The target is bacterial 5-hydroxyisourate hydrolase.

Target sequence: MISTHILDTTKGVAAKGVAVTLEKQEGASWTKIGSDKTNADGRIVFDCPKVAGVYRLTFMVEDYFKGEEHFFMNTPIIFNIKNTERKYHVPMLLNPYGYSTYRGT

Starting binder sequence: GVELTSDELFDLLRRVIRRVRRIAAQGIRHLTVNVDATVDKKEEFLEADVAVLRNTLAELSRRWGVKIELRVRYN

Predicted starting complex, target first:
Amino acid sequence: MISTHILDTTKGVAAKGVAVTLEKQEGASWTKIGSDKTNADGRIVFDCPKVAGVYRLTFMVEDYFKGEEHFFMNTPIIFNIKNTERKYHVPMLLNPYGYSTYRGT
Amino acid sequence: GVELTSDELFDLLRRVIRRVRRIAAQGIRHLTVNVDATVDKKEEFLEADVAVLRNTLAELSRRWGVKIELRVRYN
């Protein structure tokens, strides 16, 4: 299971309606696992196979900031899963000109 | 120990951001954030959450012109 949680650090609110795509690297290409939009709490939970490997979350932040000055269009985050027996949480702290991501608990 | 779960960190950050915005609009330039933490066997996870908190508060300080002091108490 892979999940994310997006916080708008300018407004202090959960970032609702941000489209996020989860992919797994297979050879030289990426296979789509899922795509969803953050809910009212700024969350998505992806049901994904228990398979070790390289994953990519792509956050479509441009649409969230539509009509506001912003810098980033979309933000791919690539990470490696080795232990398939645990859950992974990959939150994003988002503002118009920057973001932070990390492996949460 | 206390883990700052992703939800607890998120809620804390949400509250701090709103407070920073409010006090900046009032012309207040200082804020102290106190975090109580109970140490447990997974101290490295607690330190990672504190690092995320510290870095985020530094960003807020730069953006809003408010000097933010973080105080972490370990129980």

All structures and binding effects described here are predicted by computation, not measured in a laboratory.

Round 1 applies I17T/F45R/R63E to the starting binder, the first baseline, and predicted binding is reduced. In the baseline, I17 rests against target T9 and G12, F45 grazes the target's C-terminal tail, and R63 hydrogen-bonds to target T10. The variant cannot be placed reliably, so its contacts are unknown, but a smaller, polar residue at 17 or the reversed charge at 63 could be responsible.

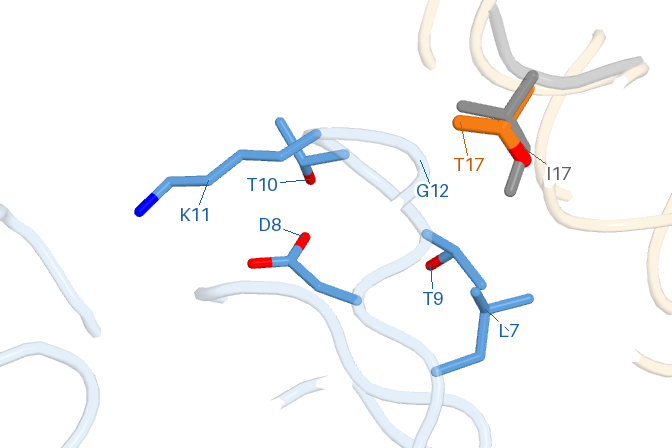
I17T beside target T9 and G12, with the old side chain in gray, the new one in orange and target residues in blue. In every panel, a dashed line is a polar contact in that particular model; a bond that most other predictions lack is treated as absent in the text.

In round 2, F10D/R63K greatly reduces predicted binding. The ring of binder F10, on helix 1, lies against target H5, I6, L7 and A14. No dependable complex emerges, but aspartate would put a charge on this largely nonpolar patch, a likely penalty that cannot be separated from the effect of R63K.

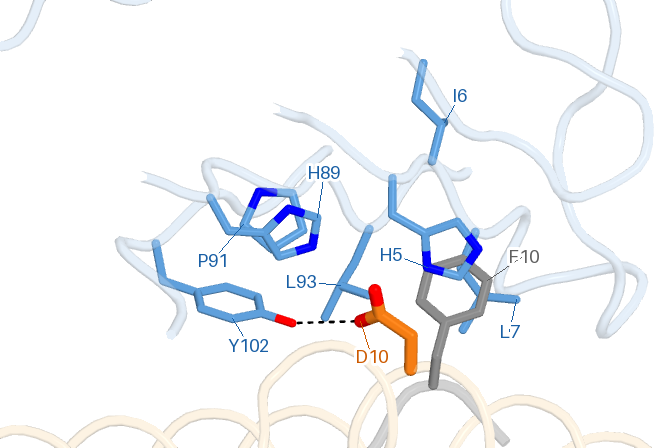
F10D with target H5, I6 and L7.

Round 3 tests I17T/F45D, which is predicted to bind more weakly. Both substitutions replace hydrophobic side chains, one facing target T9 and G12 and the other near target R103 and T105. The new contacts are uncertain. I17T has now appeared in two weaker variants, though never alone.

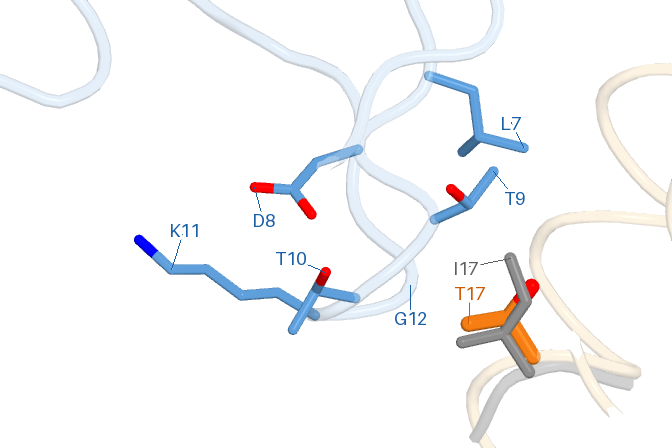
I17T against the target segment from L7 to G12.

With D7E/F45V/D49P in round 4, predicted binding is essentially unchanged, and the baseline stays. Binder E7 keeps the salt bridge that D7 makes with target R43, suggesting that either acid serves. On helix 2, V45 settles against target T105, while binder T56 loses its contact with target L93 and binder R63 its hydrogen bond to target T10.

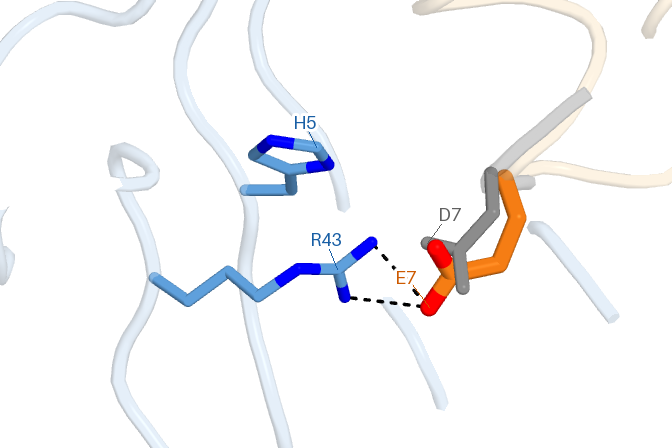
D7E near target H5 and R43.

Round 5 introduces R21D/L60H, and predicted binding is sharply reduced. Binder R21 hydrogen-bonds to the backbone of target T10 and K11, while binder L60 just brushes target T9. The variant's position is unresolved. Aspartate is short and cannot donate hydrogen bonds as arginine does, although a polar histidine at 60 may also contribute.

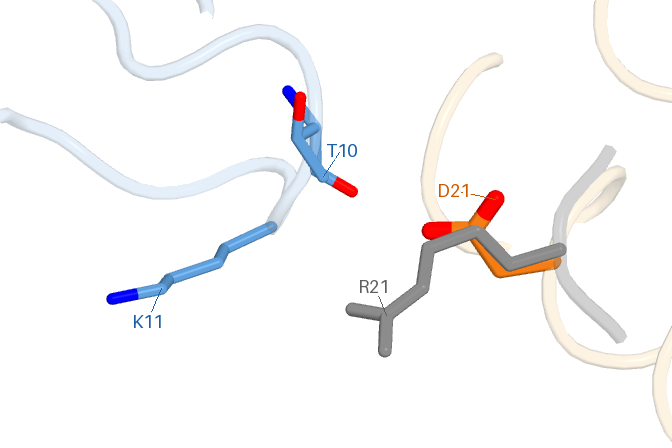
R21D beside target T10 and K11.

The round 6 variant, L9Y/R14M, is predicted to bind more weakly. On baseline helix 1, L9 contacts target Y102, and R14 lies along target G12 and V13. Tyrosine may be too bulky, or methionine a poor stand-in for the long, charged arginine; without a trustworthy model, both remain possible.

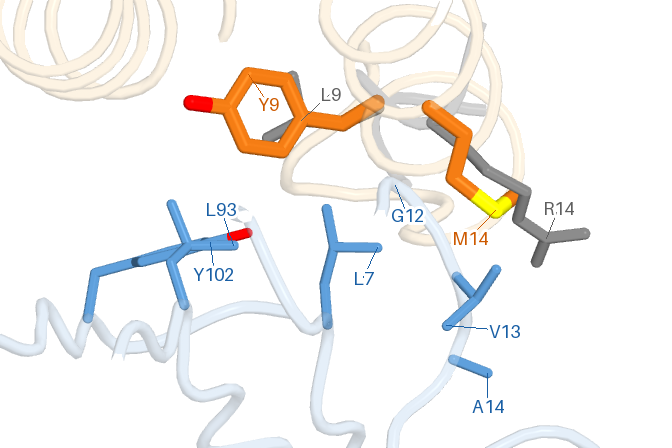
L9Y and R14M with target G12, V13, L93 and Y102.

In round 7, L9M/T56W reduces predicted binding. Binder L9 and T56 meet target Y102 and L93, respectively, both on strands. The variant has no well-defined placement. A large indole replacing threonine could crowd this surface, and flexible methionine may fit less snugly than leucine.

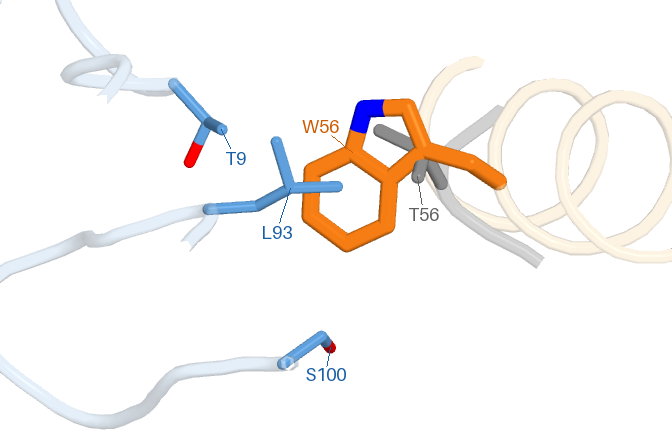
T56W near target T9, L93 and S100.

Round 8 combines D7T/F10Q/R21Y, and predicted binding is greatly reduced. The binder gives up the acid that pairs with target R43, the ring that covers target H5 to L7, and the arginine that bonds to the target backbone at T10 and K11. Any of these losses could matter, and what the replacements touch is unclear.

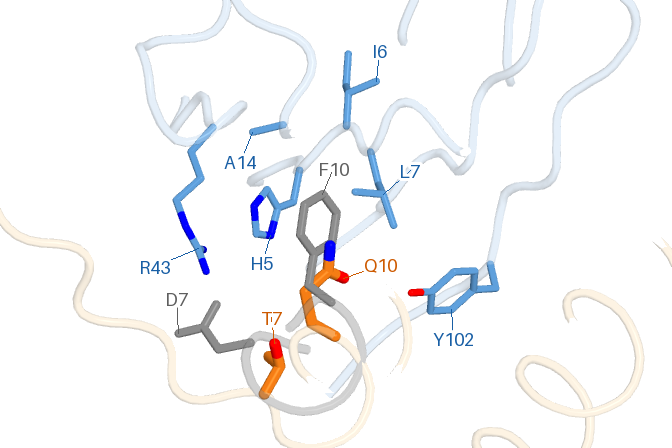
F10Q and D7T, laid onto the baseline's pose, with target H5, I6, L7, A14 and R43.

For L9Y/E59D in round 9, predicted binding is reduced, and no reliable arrangement is found. Binder E59 only skims target N95, whereas binder L9 sits against target Y102. Together with round 6, this casts suspicion on the larger, more polar tyrosine, without isolating it.

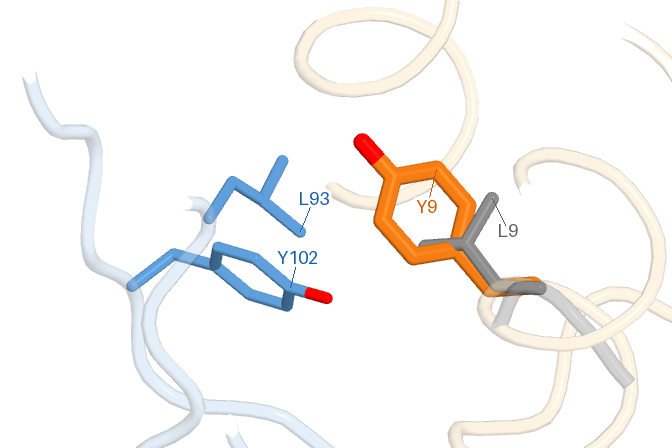
L9Y beside target L93 and Y102.

Round 10 makes R21N/R63P, which is predicted to bind more weakly. The two original arginines reach target T10 from different helices. Asparagine has less reach, and proline both lacks a hydrogen-bond donor and tends to distort helices. Either could loosen the hold on this loop, though the variant's contacts cannot be established.

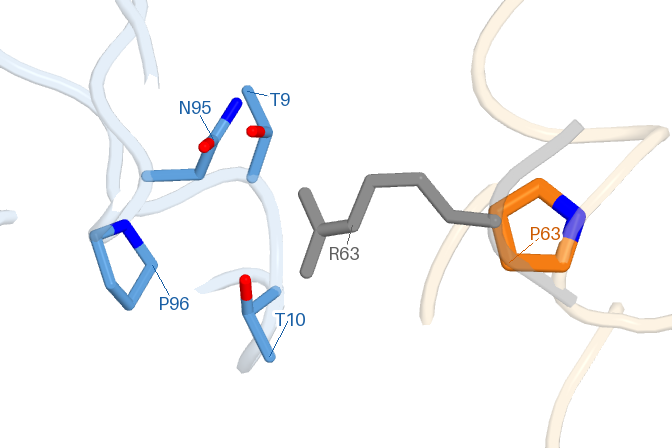
R63P with target T9, T10 and N95.

In round 11, T5D/A48I/D49H greatly improves predicted binding and becomes the baseline. Binder H49 packs against target T105, which D49 hardly reached, and I48 makes a light new contact with target Y102 and R103. Binder D5, like T5, only grazes target T105. Nearby, binder S6 gains hydrogen bonding and packing with target T105, and binder F45 gains packing with target R103. The benefit probably comes from a closer fit around the target's tail, but no single substitution can be credited.

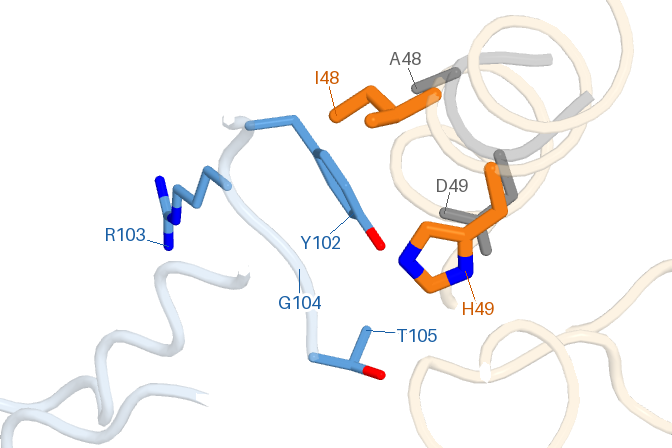
D49H and A48I alongside target Y102 to T105.

Round 12 adds S6F/L13V/F45T to this baseline, and predicted binding is strongly reduced. Phenylalanine lacks the hydroxyl that binder S6 offers target T105, valine shortens the side chain touching target L7 and L93, and threonine removes the ring lying along target R103 to T105. The complex is no longer modelled with confidence, and all three changes may contribute.

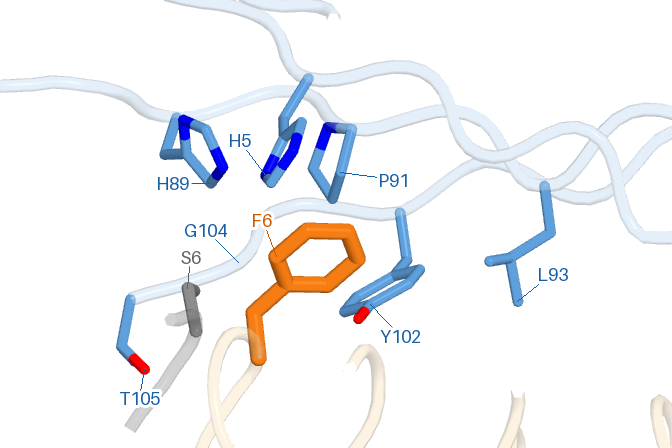
S6F among target H89, P91, Y102 and T105.

The round 13 variant, R18H/V52M/T56H, is predicted to bind far more weakly. The substituted positions keep their contacts with target G12, Y102 and L93, and H56 even adds a hydrogen bond to target S100, so local contacts do not explain the result. Elsewhere, binder S6, L9 and I17 lose packing against target T105, Y102 and L7, respectively. Larger residues at 52 and 56 may be shifting the binder.

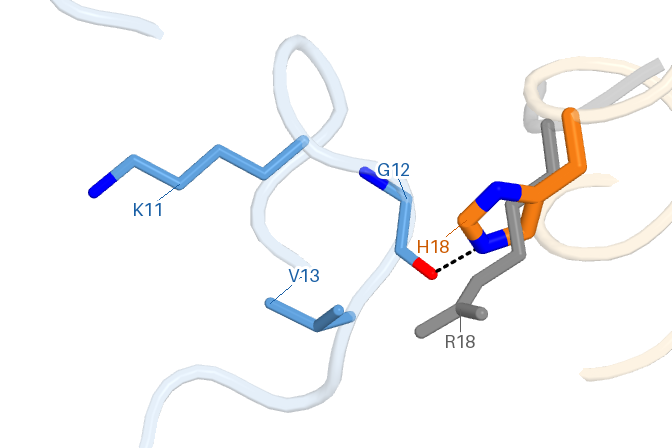
R18H beside target K11, G12 and V13.

With I17V/N34D in round 14, predicted binding is about the same, and neither substitution is kept. Binder V17 still meets target T9 and G12 but trades target L7 for T10, and binder L13 also loses target L7. Binder position 34, on a strand, has no lasting target contact before or after. The smaller branched side chain at 17 appears tolerable.

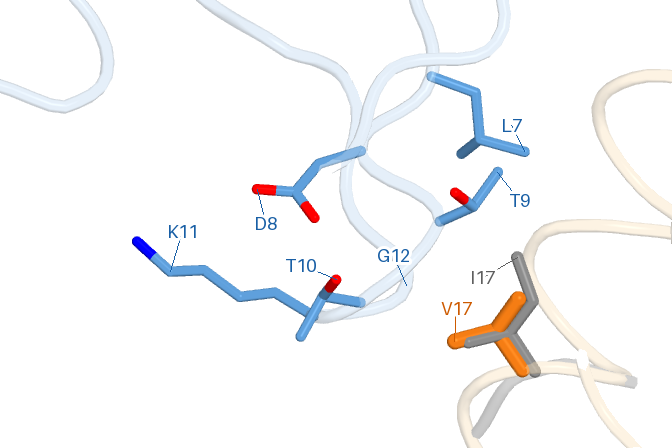
I17V with target L7, T9, T10 and G12.

Round 15 tries F45D/W64F, which is predicted to bind more tightly and becomes the baseline. Binder F64 packs against target T10, which tryptophan scarcely touched, and binder R63 gains a hydrogen bond to the backbone of target T9. Binder D45 keeps only target T105 of the tail residues F45 covered, but neighboring E44 gains a salt bridge with target R103. Either site could supply the benefit. F45D also appeared in the weaker round 3 variant, so its partner substitution or the surrounding sequence seems to matter.

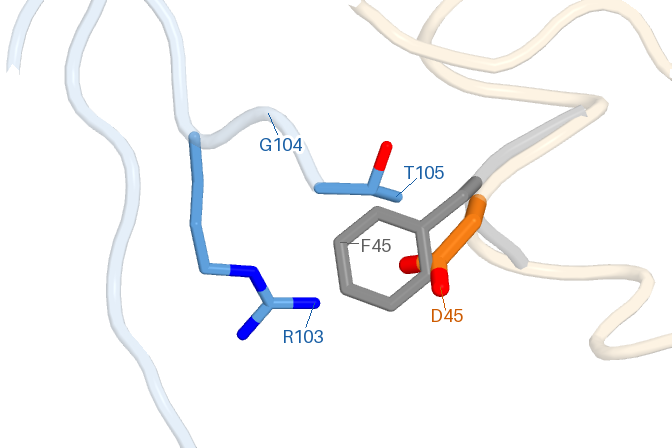
F45D beside target R103, G104 and T105.

In round 16, I17V/R63M greatly reduces predicted binding. Binder V17 makes the same contacts as in round 14, where it was tolerated, which points to R63M. Methionine touches target T10 and N95 but cannot reproduce arginine's hydrogen bonds to target T9 and T10. Packing alone seems insufficient beside these polar residues.

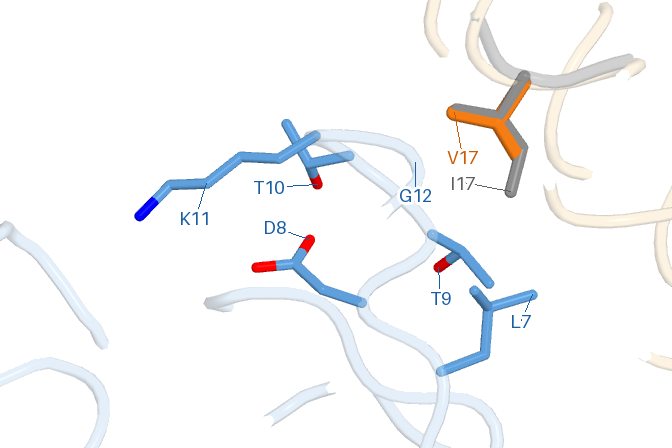
I17V facing target L7 through G12.

Round 17 tests I17L/R21H, and predicted binding is reduced. Binder L17 loses target L7, while H21 keeps the backbone hydrogen bond to target T10 but no longer lies against target K11. Binder F10 also loses target A14, and binder R14 and R18 lose packing with target G12. Altered branching at 17 or shorter reach at 21 may unseat helix 1.

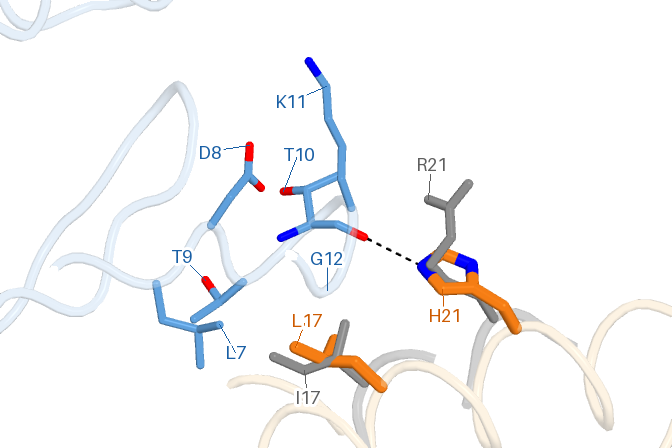
I17L and R21H with target L7, T10, K11 and G12.

For K67E/L70P in round 18, predicted binding is effectively unchanged, so the baseline stands. Both positions lie on the binder's second strand and have no persistent target contact in either form, which probably explains the result. A new contact between binder H49 and target Y102 brings no evident benefit.

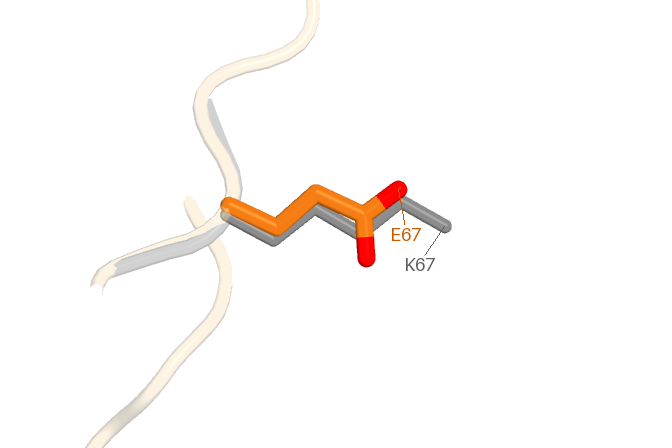
K67E, with no target residue close enough to be drawn.

Round 19 makes L12I/I17V, which leaves predicted binding about unchanged and is not carried forward. Binder position 12 stays out of steady contact with the target, and V17 again exchanges target L7 for T10. This supports reading valine as neutral here and R63M as the main liability in round 16.

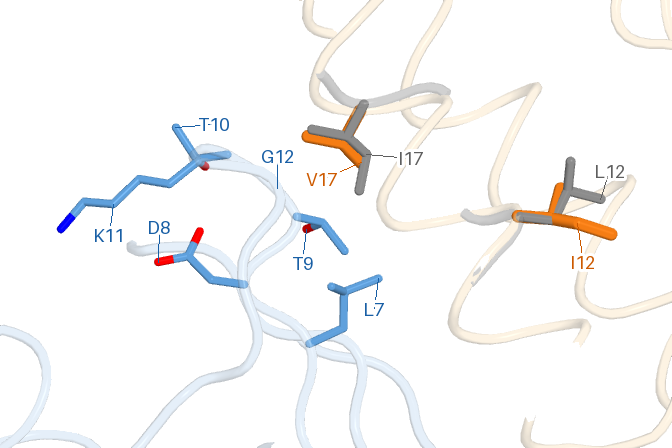
I17V and L12I, shown with target L7 to G12.

The best design is the round 15 baseline, which carries T5D/F45D/A48I/D49H/W64F and is predicted to bind far more tightly than the starting binder.

Final binder sequence: GVELDSDELFDLLRRVIRRVRRIAAQGIRHLTVNVDATVDKKEEDLEIHVAVLRNTLAELSRRFGVKIELRVRYN

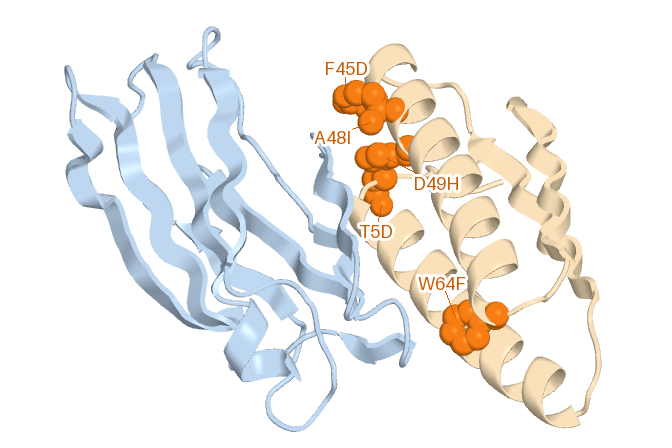
The final complex, with the target in pale blue, the binder in pale orange and side chains that differ from the start as orange spheres.

Against this target, the predictions favor a hydrophobic face on binder helix 1: an aromatic F10 over target H5, I6, L7 and A14, leucines at 9 and 13 against target Y102, L7 and L93, and isoleucine or valine at 17 beside target T9 and G12. Compact V52 and T56 on helix 2 complete this surface. Around it, they favor an acid at binder position 7 for target R43, and arginines at 21 and 63 to hydrogen-bond with the target loop around T10, with the clearest evidence for R63.

The largest predicted gain accompanies closer contact with the target's tail, where binder S6 and H49 meet target T105. A further gain comes with binder F64 against target T10 and binder E44 paired with target R103. These preferences come from grouped substitutions, so individual contributions remain inferred. The predictions disfavor variants with polar residues at binder positions 10 or 17, added bulk at 6, 9, 52 or 56, or a replacement for R21 or R63.